Interviewer: The target is the archaeal nascent polypeptide-associated complex protein: MIPGMGRGLNPRQLKMLMKRLGIEVEELEGVKRVIIVKEDCELYVEDPSVTIMRTPEGETIQVAGKLKEMPLGSREDAEKEGKREGGVEVPEEDIQLVMDQTGVSRERAIEALKATSGSPAEAILKIMEEG

The starting binder is a nanobody: ELQLVESGGGLVQAGGSLTVSCAASGRPLSTYMVGWSRQAPGKERELVAVILASGRIRYADTVKGRFTISRDNAKNTLYLQMNSLKPEDTAMYYCAAFTGTKKITSYWGQGTQVTVSG

This is the structural model for those sequences.
Amino acid sequence: MIPGMGRGLNPRQLKMLMKRLGIEVEELEGVKRVIIVKEDCELYVEDPSVTIMRTPEGETIQVAGKLKEMPLGSREDAEKEGKREGGVEVPEEDIQLVMDQTGVSRERAIEALKATSGSPAEAILKIMEEG
Amino acid sequence: ELQLVESGGGLVQAGGSLTVSCAASGRPLSTYMVGWSRQAPGKERELVAVILASGRIRYADTVKGRFTISRDNAKNTLYLQMNSLKPEDTAMYYCAAFTGTKKITSYWGQGTQVTVSG
Repeated sequence: MIPGMGRGLNPRQLKMLMKRLGIEVEELEGVKRVIIVKEDCELYVEDPSVTIMRTPEGETIQVAGKLKEMPLGSREDAEKEGKREGGVEVPEEDIQLVMDQTGVSRERAIEALKATSGSPAEAILKIMEEG
Repeated sequence: ELQLVESGGGLVQAGGSLTVSCAASGRPLSTYMVGWSRQAPGKERELVAVILASGRIRYADTVKGRFTISRDNAKNTLYLQMNSLKPEDTAMYYCAAFTGTKKITSYWGQGTQVTVSG
């Protein structure tokens, strides 16, 4: 009497049962995020658990984690932000422009420029929306 | 706290038909991959039918064409219609629900006995 009732069956035994039915179970490692792009928004799962179940007829993907709804374009903004952190400089003239137009500190101007991918116009708008 | 309770087992003549049911409580079956397994005396448990998360259905070769799995989400119930039964189909039949996150896990009922004579 080997299969557990409820929680007793280990993952290897389950995969064997599944494989006999032609279902291969693959647990993906190292997945940083899953993004689902809809017509009107984007859905993010950060640090998800991802399992793929494969059959000759196709695959299904199971994603577990906290689902977060974001505006369209958020995936592109995240890619730009990661790239900036890797070596993007914020020019001094842009910092000064933001400071001149908004009256905020240098540190706040830098923060706003980084949050808007180096765009002084968008940084100024962001600061003004908070005020 | 998913609980699974099978019913509908019994004695049936070879060539006959029988439907077994699995009532689920505590959680919706719709959130799981679900299926039926069986275990005959002295044999290892085998999955005979599964409904994948995609809705696609797979059957073991030994039952293909004779068994039909279905799910009624409104009643939170899983069914296995068994036709053209053979003595080799004699087994304890278990309802199963599966979830896969970091590692695949399973929930099982207590089983319902199907005995095919003849």

Where do they meet?

Designer: The nanobody's CDR3 and framework cover a helical stretch of the target that includes Leu14, Leu17, Met18 and Leu21. CDR2 reaches the target's Glu57 loop, while CDR1 and CDR3 meet strands carrying Met53 and Gln62. Numbering is sequential along each chain, not by an antibody scheme. All structures and outcomes here are predictions, with no measured affinities behind them.

Interviewer: What does R56K in CDR2 do?

Designer: Predicted binding is about unchanged, so the starting design remains the parent. The binder's Arg56 rests against target Glu57, whereas lysine hydrogen-bonds to that residue's backbone. One long, positive side chain seems to serve as well as the other.

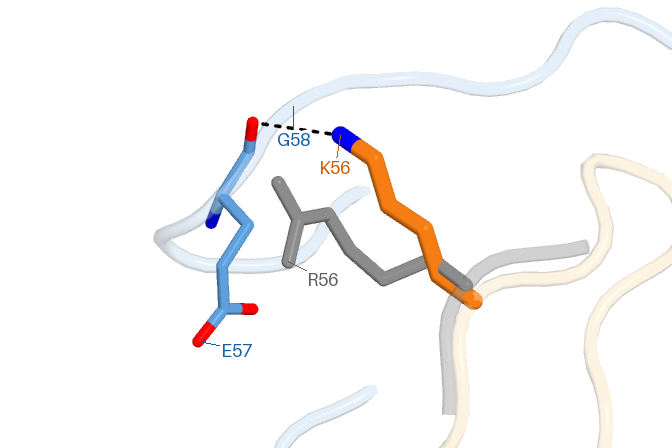
R56K beside target Glu57 and Gly58, with the old side chain gray, the new one orange and target residues blue. The close-ups each come from a single predicted structure, whose polar contacts are dashed; some don't hold up in repeat predictions, and the text doesn't count them.

Interviewer: And K102P in CDR3?

Designer: That brings a predicted gain and becomes the parent. Lysine and proline both only graze target Ser49, but the binder's neighboring Thr101 now settles against target Ser49 and Gln62, while binder Met33 leaves target Met53. Proline restricts the backbone, so it may hold the loop in a shape suited to the strands.

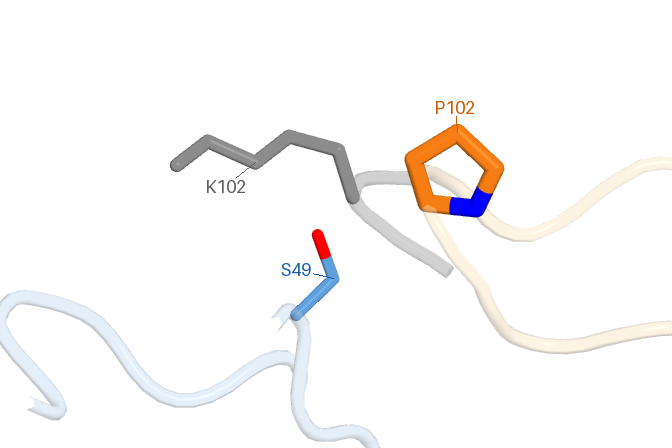
K102P beside target Ser49.

Interviewer: What about R56K on this parent?

Designer: Again the prediction is level, and the parent stays. Lysine hardly reaches target Glu57, where arginine made contact, and binder Met33 returns to target Met53.

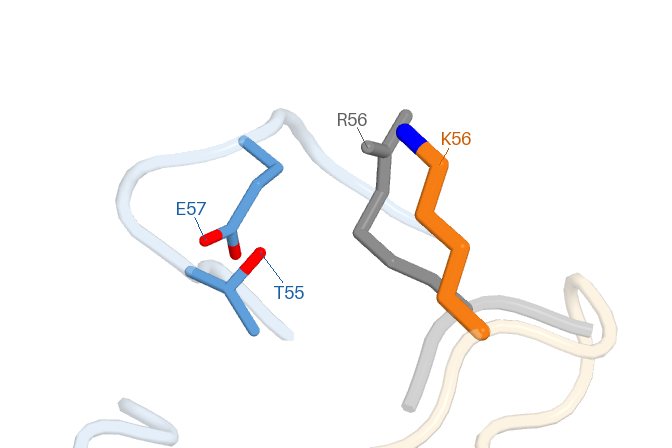
R56K with target Thr55 and Glu57.

Interviewer: How does R56I fare?

Designer: It gives a predicted gain and is carried forward. Isoleucine lies against target Gly58 as well as Glu57. Binder Ser54 gains a hydrogen bond to target Thr60 and binder Met33 regains target Met53, though binder Leu52 leaves target Ile23. A compact, nonpolar side chain may fit this loop better than a flexible, charged one.

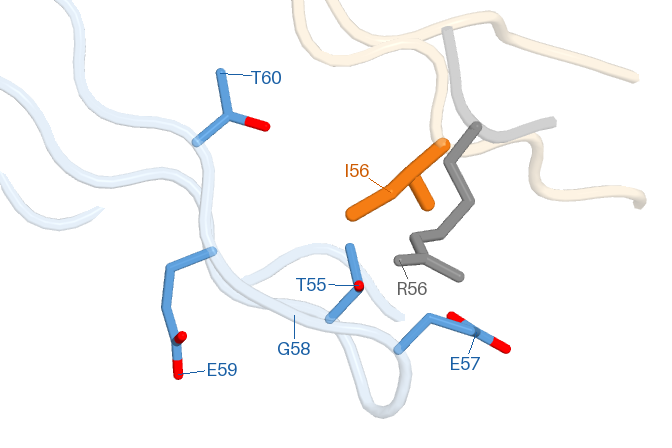
R56I with target Thr55, Glu57, Gly58 and Thr60.

Interviewer: What happens with S54Q, also in CDR2?

Designer: There is no real predicted change, so serine stays. Glutamine gives up the hydrogen bond to target Thr60 and finds no lasting partner. New contacts may compensate: binder Ala53 meets Thr60, and binder Val50 and Leu52 meet target Ile23.

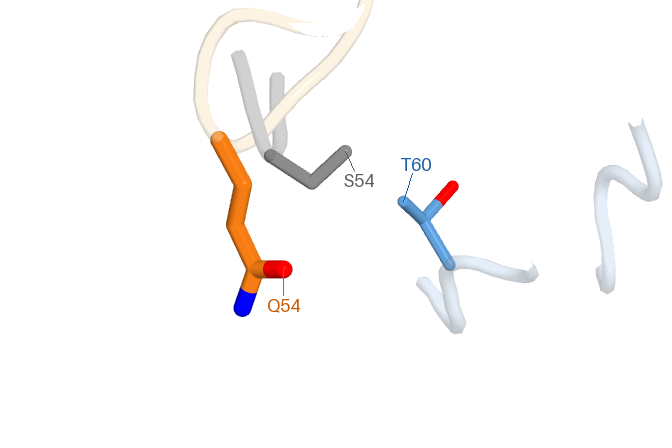
S54Q beside target Thr60.

Interviewer: And R58A in CDR2 together with T101V in CDR3?

Designer: This mutant is predicted to match the parent and is not kept. Binder Arg58 has a salt bridge to target Glu57, a hydrogen bond to the backbone of target Leu21, and broad packing nearby. Alanine only touches Leu21. Valine keeps threonine's strand contacts and adds target Val63. Either the mutations offset each other, or the arginine matters less than its contacts suggest.

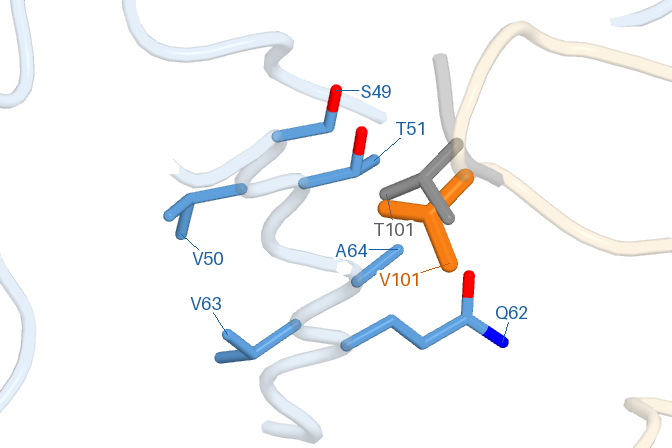
T101V with target Ser49, Val50, Gln62, Val63 and Ala64.

Interviewer: What of M33N in CDR1 with T99L in CDR3?

Designer: The pair yields a predicted gain and becomes the parent. Asparagine gives up methionine's contact with target Met18, keeps Met53 and hydrogen-bonds to Gln62. Binder Thr99 had bonded to that glutamine, which leucine merely brushes, so the polar role appears to pass between loops. Binder Leu52 also gains target Ile23 and Met53. Neither mutation can take the credit alone.

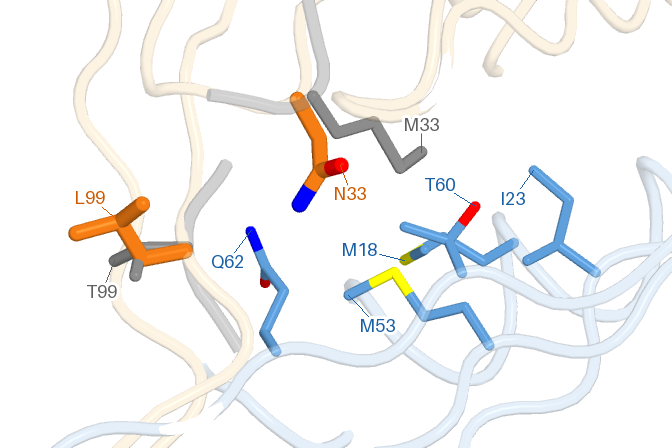
M33N and T99L with target Met18, Ile23, Met53 and Gln62.

Interviewer: How about Y59M in CDR2 with L99Y?

Designer: Predicted binding holds steady, and the parent is retained. Before and after, position 59 only skims target Leu21 and position 99 skims target Gln62, which may explain the tolerance. Binder Leu52 loses target Ile23 and Met53 without evident cost.

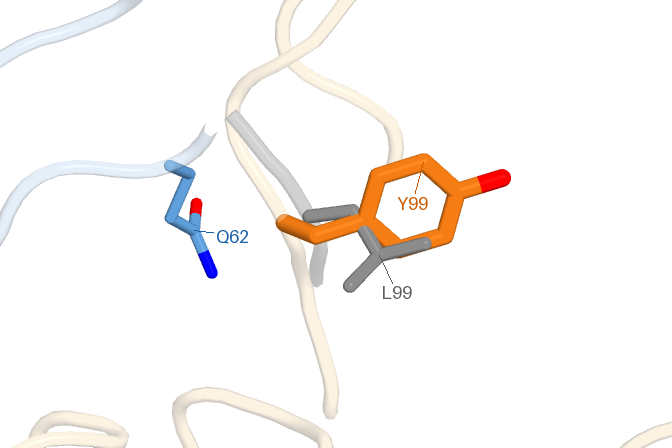
L99Y beside target Gln62.

Interviewer: And L52E in CDR2 with S106M in CDR3?

Designer: The result is a large predicted loss, so both are dropped. Binder Leu52 sits among target Ile23, Met53 and Thr60. Glutamate keeps Met53 and bonds to Thr60 but loses Ile23, while binder Ser54 loses its hydrogen bond and Ile56 its loop contacts. Methionine trades serine's bond to the target's Leu9 backbone for contact with Leu9, Asn10 and Leu14. A charge in a largely nonpolar patch is a plausible cause, though either mutation could contribute.

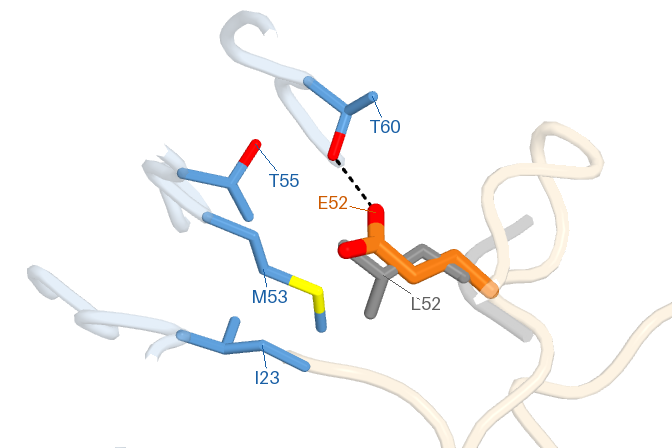
L52E with target Ile23, Met53, Thr55 and Thr60.

Interviewer: What do A53H in CDR2 and L99R do?

Designer: They produce a predicted loss, and the parent stands. Old and new side chains alike scarcely reach target Thr60 or Gln62, so direct contacts explain little. The effect may be indirect, since binder Leu52 leaves Thr60 and binder Pro102 loses a backbone hydrogen bond to target Ser49.

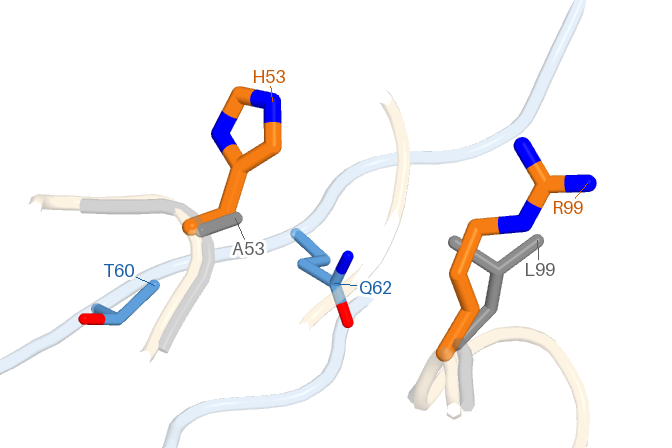
A53H and L99R with target Thr60 and Gln62.

Interviewer: What about R58K with G100N in CDR3?

Designer: This mutant shows a predicted loss too and is set aside. Lysine keeps the salt bridge to target Glu57 but not the bond to the Leu21 backbone. Binder Gly100 makes backbone hydrogen bonds to target Thr51 and Gln62, whereas asparagine simply leans on Thr51. Since the mutant carrying R58A held level, I suspect position 100, though the pair cannot establish that.

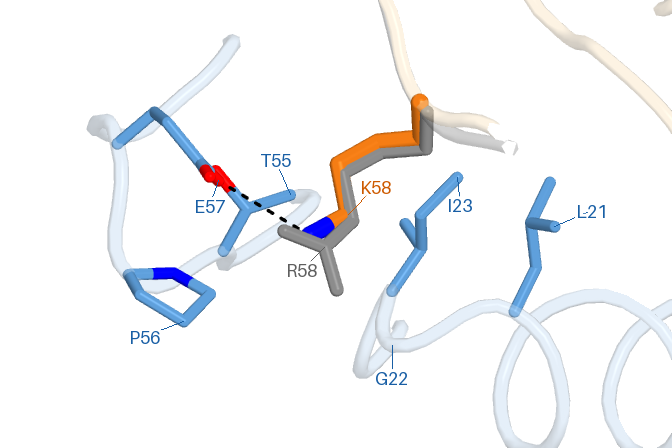
R58K with target Leu21, Ile23, Thr55 and Glu57.

Interviewer: And I56S with I104D in CDR3?

Designer: A large predicted loss follows, and neither is kept. Serine makes only faint contact with the target's Glu57 loop. Binder Ile104 lies against target Pro11, Leu14 and Lys15, while aspartate holds no stable contact, even with that lysine. Removing nonpolar packing at two separate places probably accounts for the loss, in unknown shares.

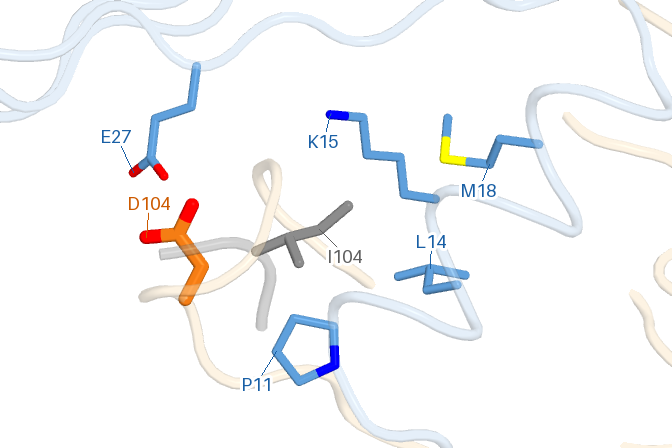
I104D with target Pro11, Leu14, Lys15 and Met18.

Interviewer: How do T31I in CDR1 and G100T compare with the parent?

Designer: They come out about even in the prediction, so the parent stays. Position 31 loses only a marginal contact with target Gln62. Threonine at 100 still hydrogen-bonds to target Thr51 and Gln62 and adds packing against Thr51 and Met53. Glycine therefore seems replaceable, perhaps provided those bonds survive.

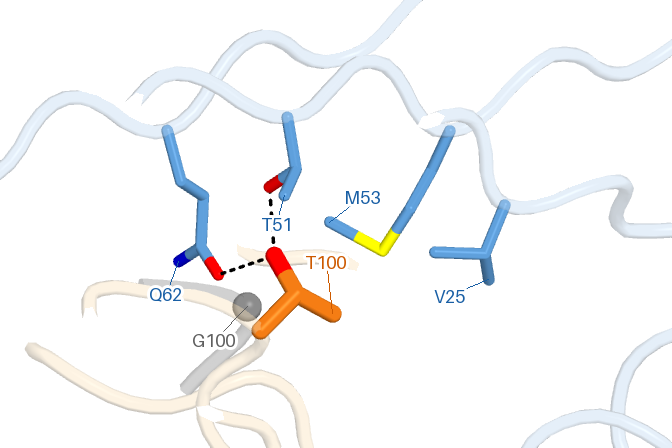
G100T with target Thr51, Met53 and Gln62.

Interviewer: What does I56D do?

Designer: It causes a large predicted loss, and isoleucine stays. Aspartate bonds to target Thr55 but gives up the packing against Glu57 and Gly58. Binder Asn33 and Leu52 also lose contacts with the target's strands. Repulsion from Glu57 may be displacing CDR2.

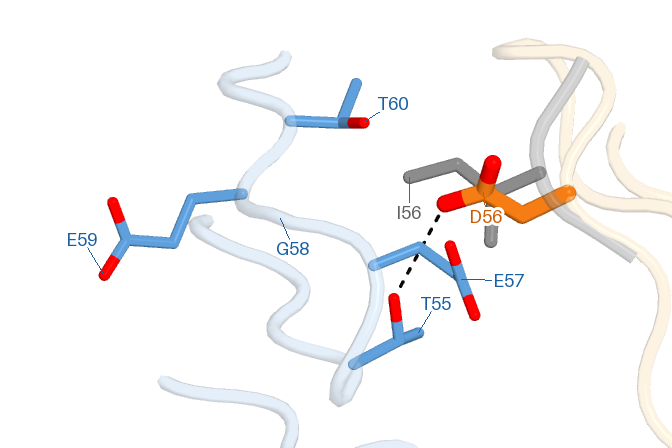
I56D with target Thr55, Glu57, Gly58 and Glu59.

Interviewer: And N33I?

Designer: That is a predicted loss, so asparagine remains. Isoleucine still touches target Met53 but its side chain cannot hydrogen-bond to Gln62, and binder Leu52 and Phe98 both lose Met53. This single mutation suggests that a small polar side chain suits the spot better than a branched, nonpolar one.

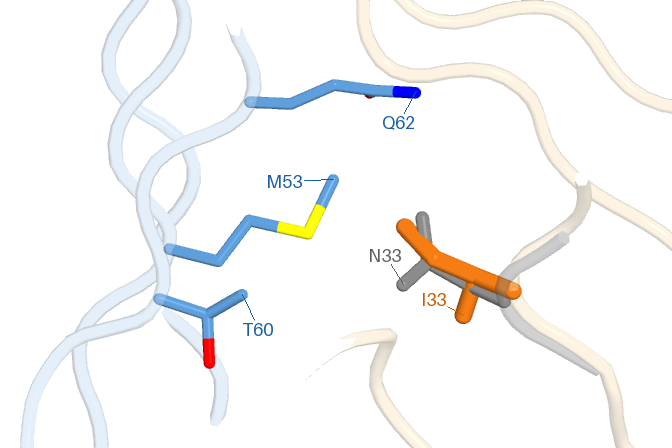
N33I with target Met53, Thr60 and Gln62.

Interviewer: Which design is best overall?

Designer: The one carrying M33N, R56I, T99L and K102P: ELQLVESGGGLVQAGGSLTVSCAASGRPLSTYNVGWSRQAPGKERELVAVILASGIIRYADTVKGRFTISRDNAKNTLYLQMNSLKPEDTAMYYCAAFLGTPKITSYWGQGTQVTVSG

It shows a large predicted gain over the start, with moderate confidence in the modelled interface.

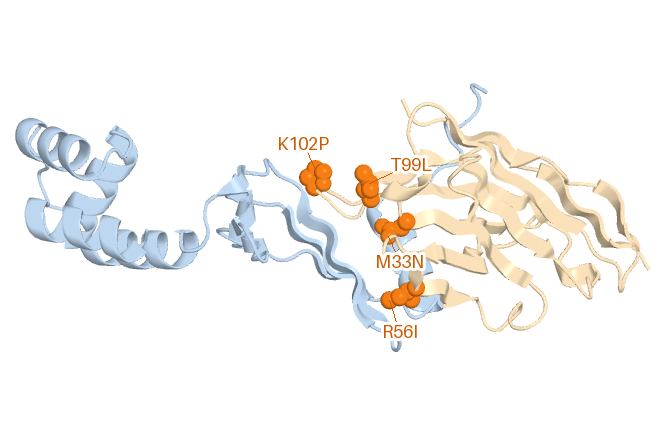
The final complex, with the target pale blue, the binder pale orange and side chains that differ from the start as orange spheres.

Interviewer: What does this target want from a binder?

Designer: The predictions favor nonpolar cover for the target's helical stretch, supplied here by binder Leu47, Val50, Phe98 and Ile104. In CDR2 they favor isoleucine at 56 against the target's Glu57 loop, and probably a nonpolar residue at 52. Binder Arg58 makes broad contacts but may be replaceable.

Along the target's strands, they favor hydrogen bonds from binder Asn33 to Gln62 and from position 100 to Thr51 and Gln62, with proline at 102 perhaps steadying the loop.

They argue most directly against aspartate at 56 and isoleucine at 33. Acidic residues at 52 and 104 and asparagine at 100 also look risky, as does histidine at 53 with arginine at 99, although that evidence comes only from paired mutations.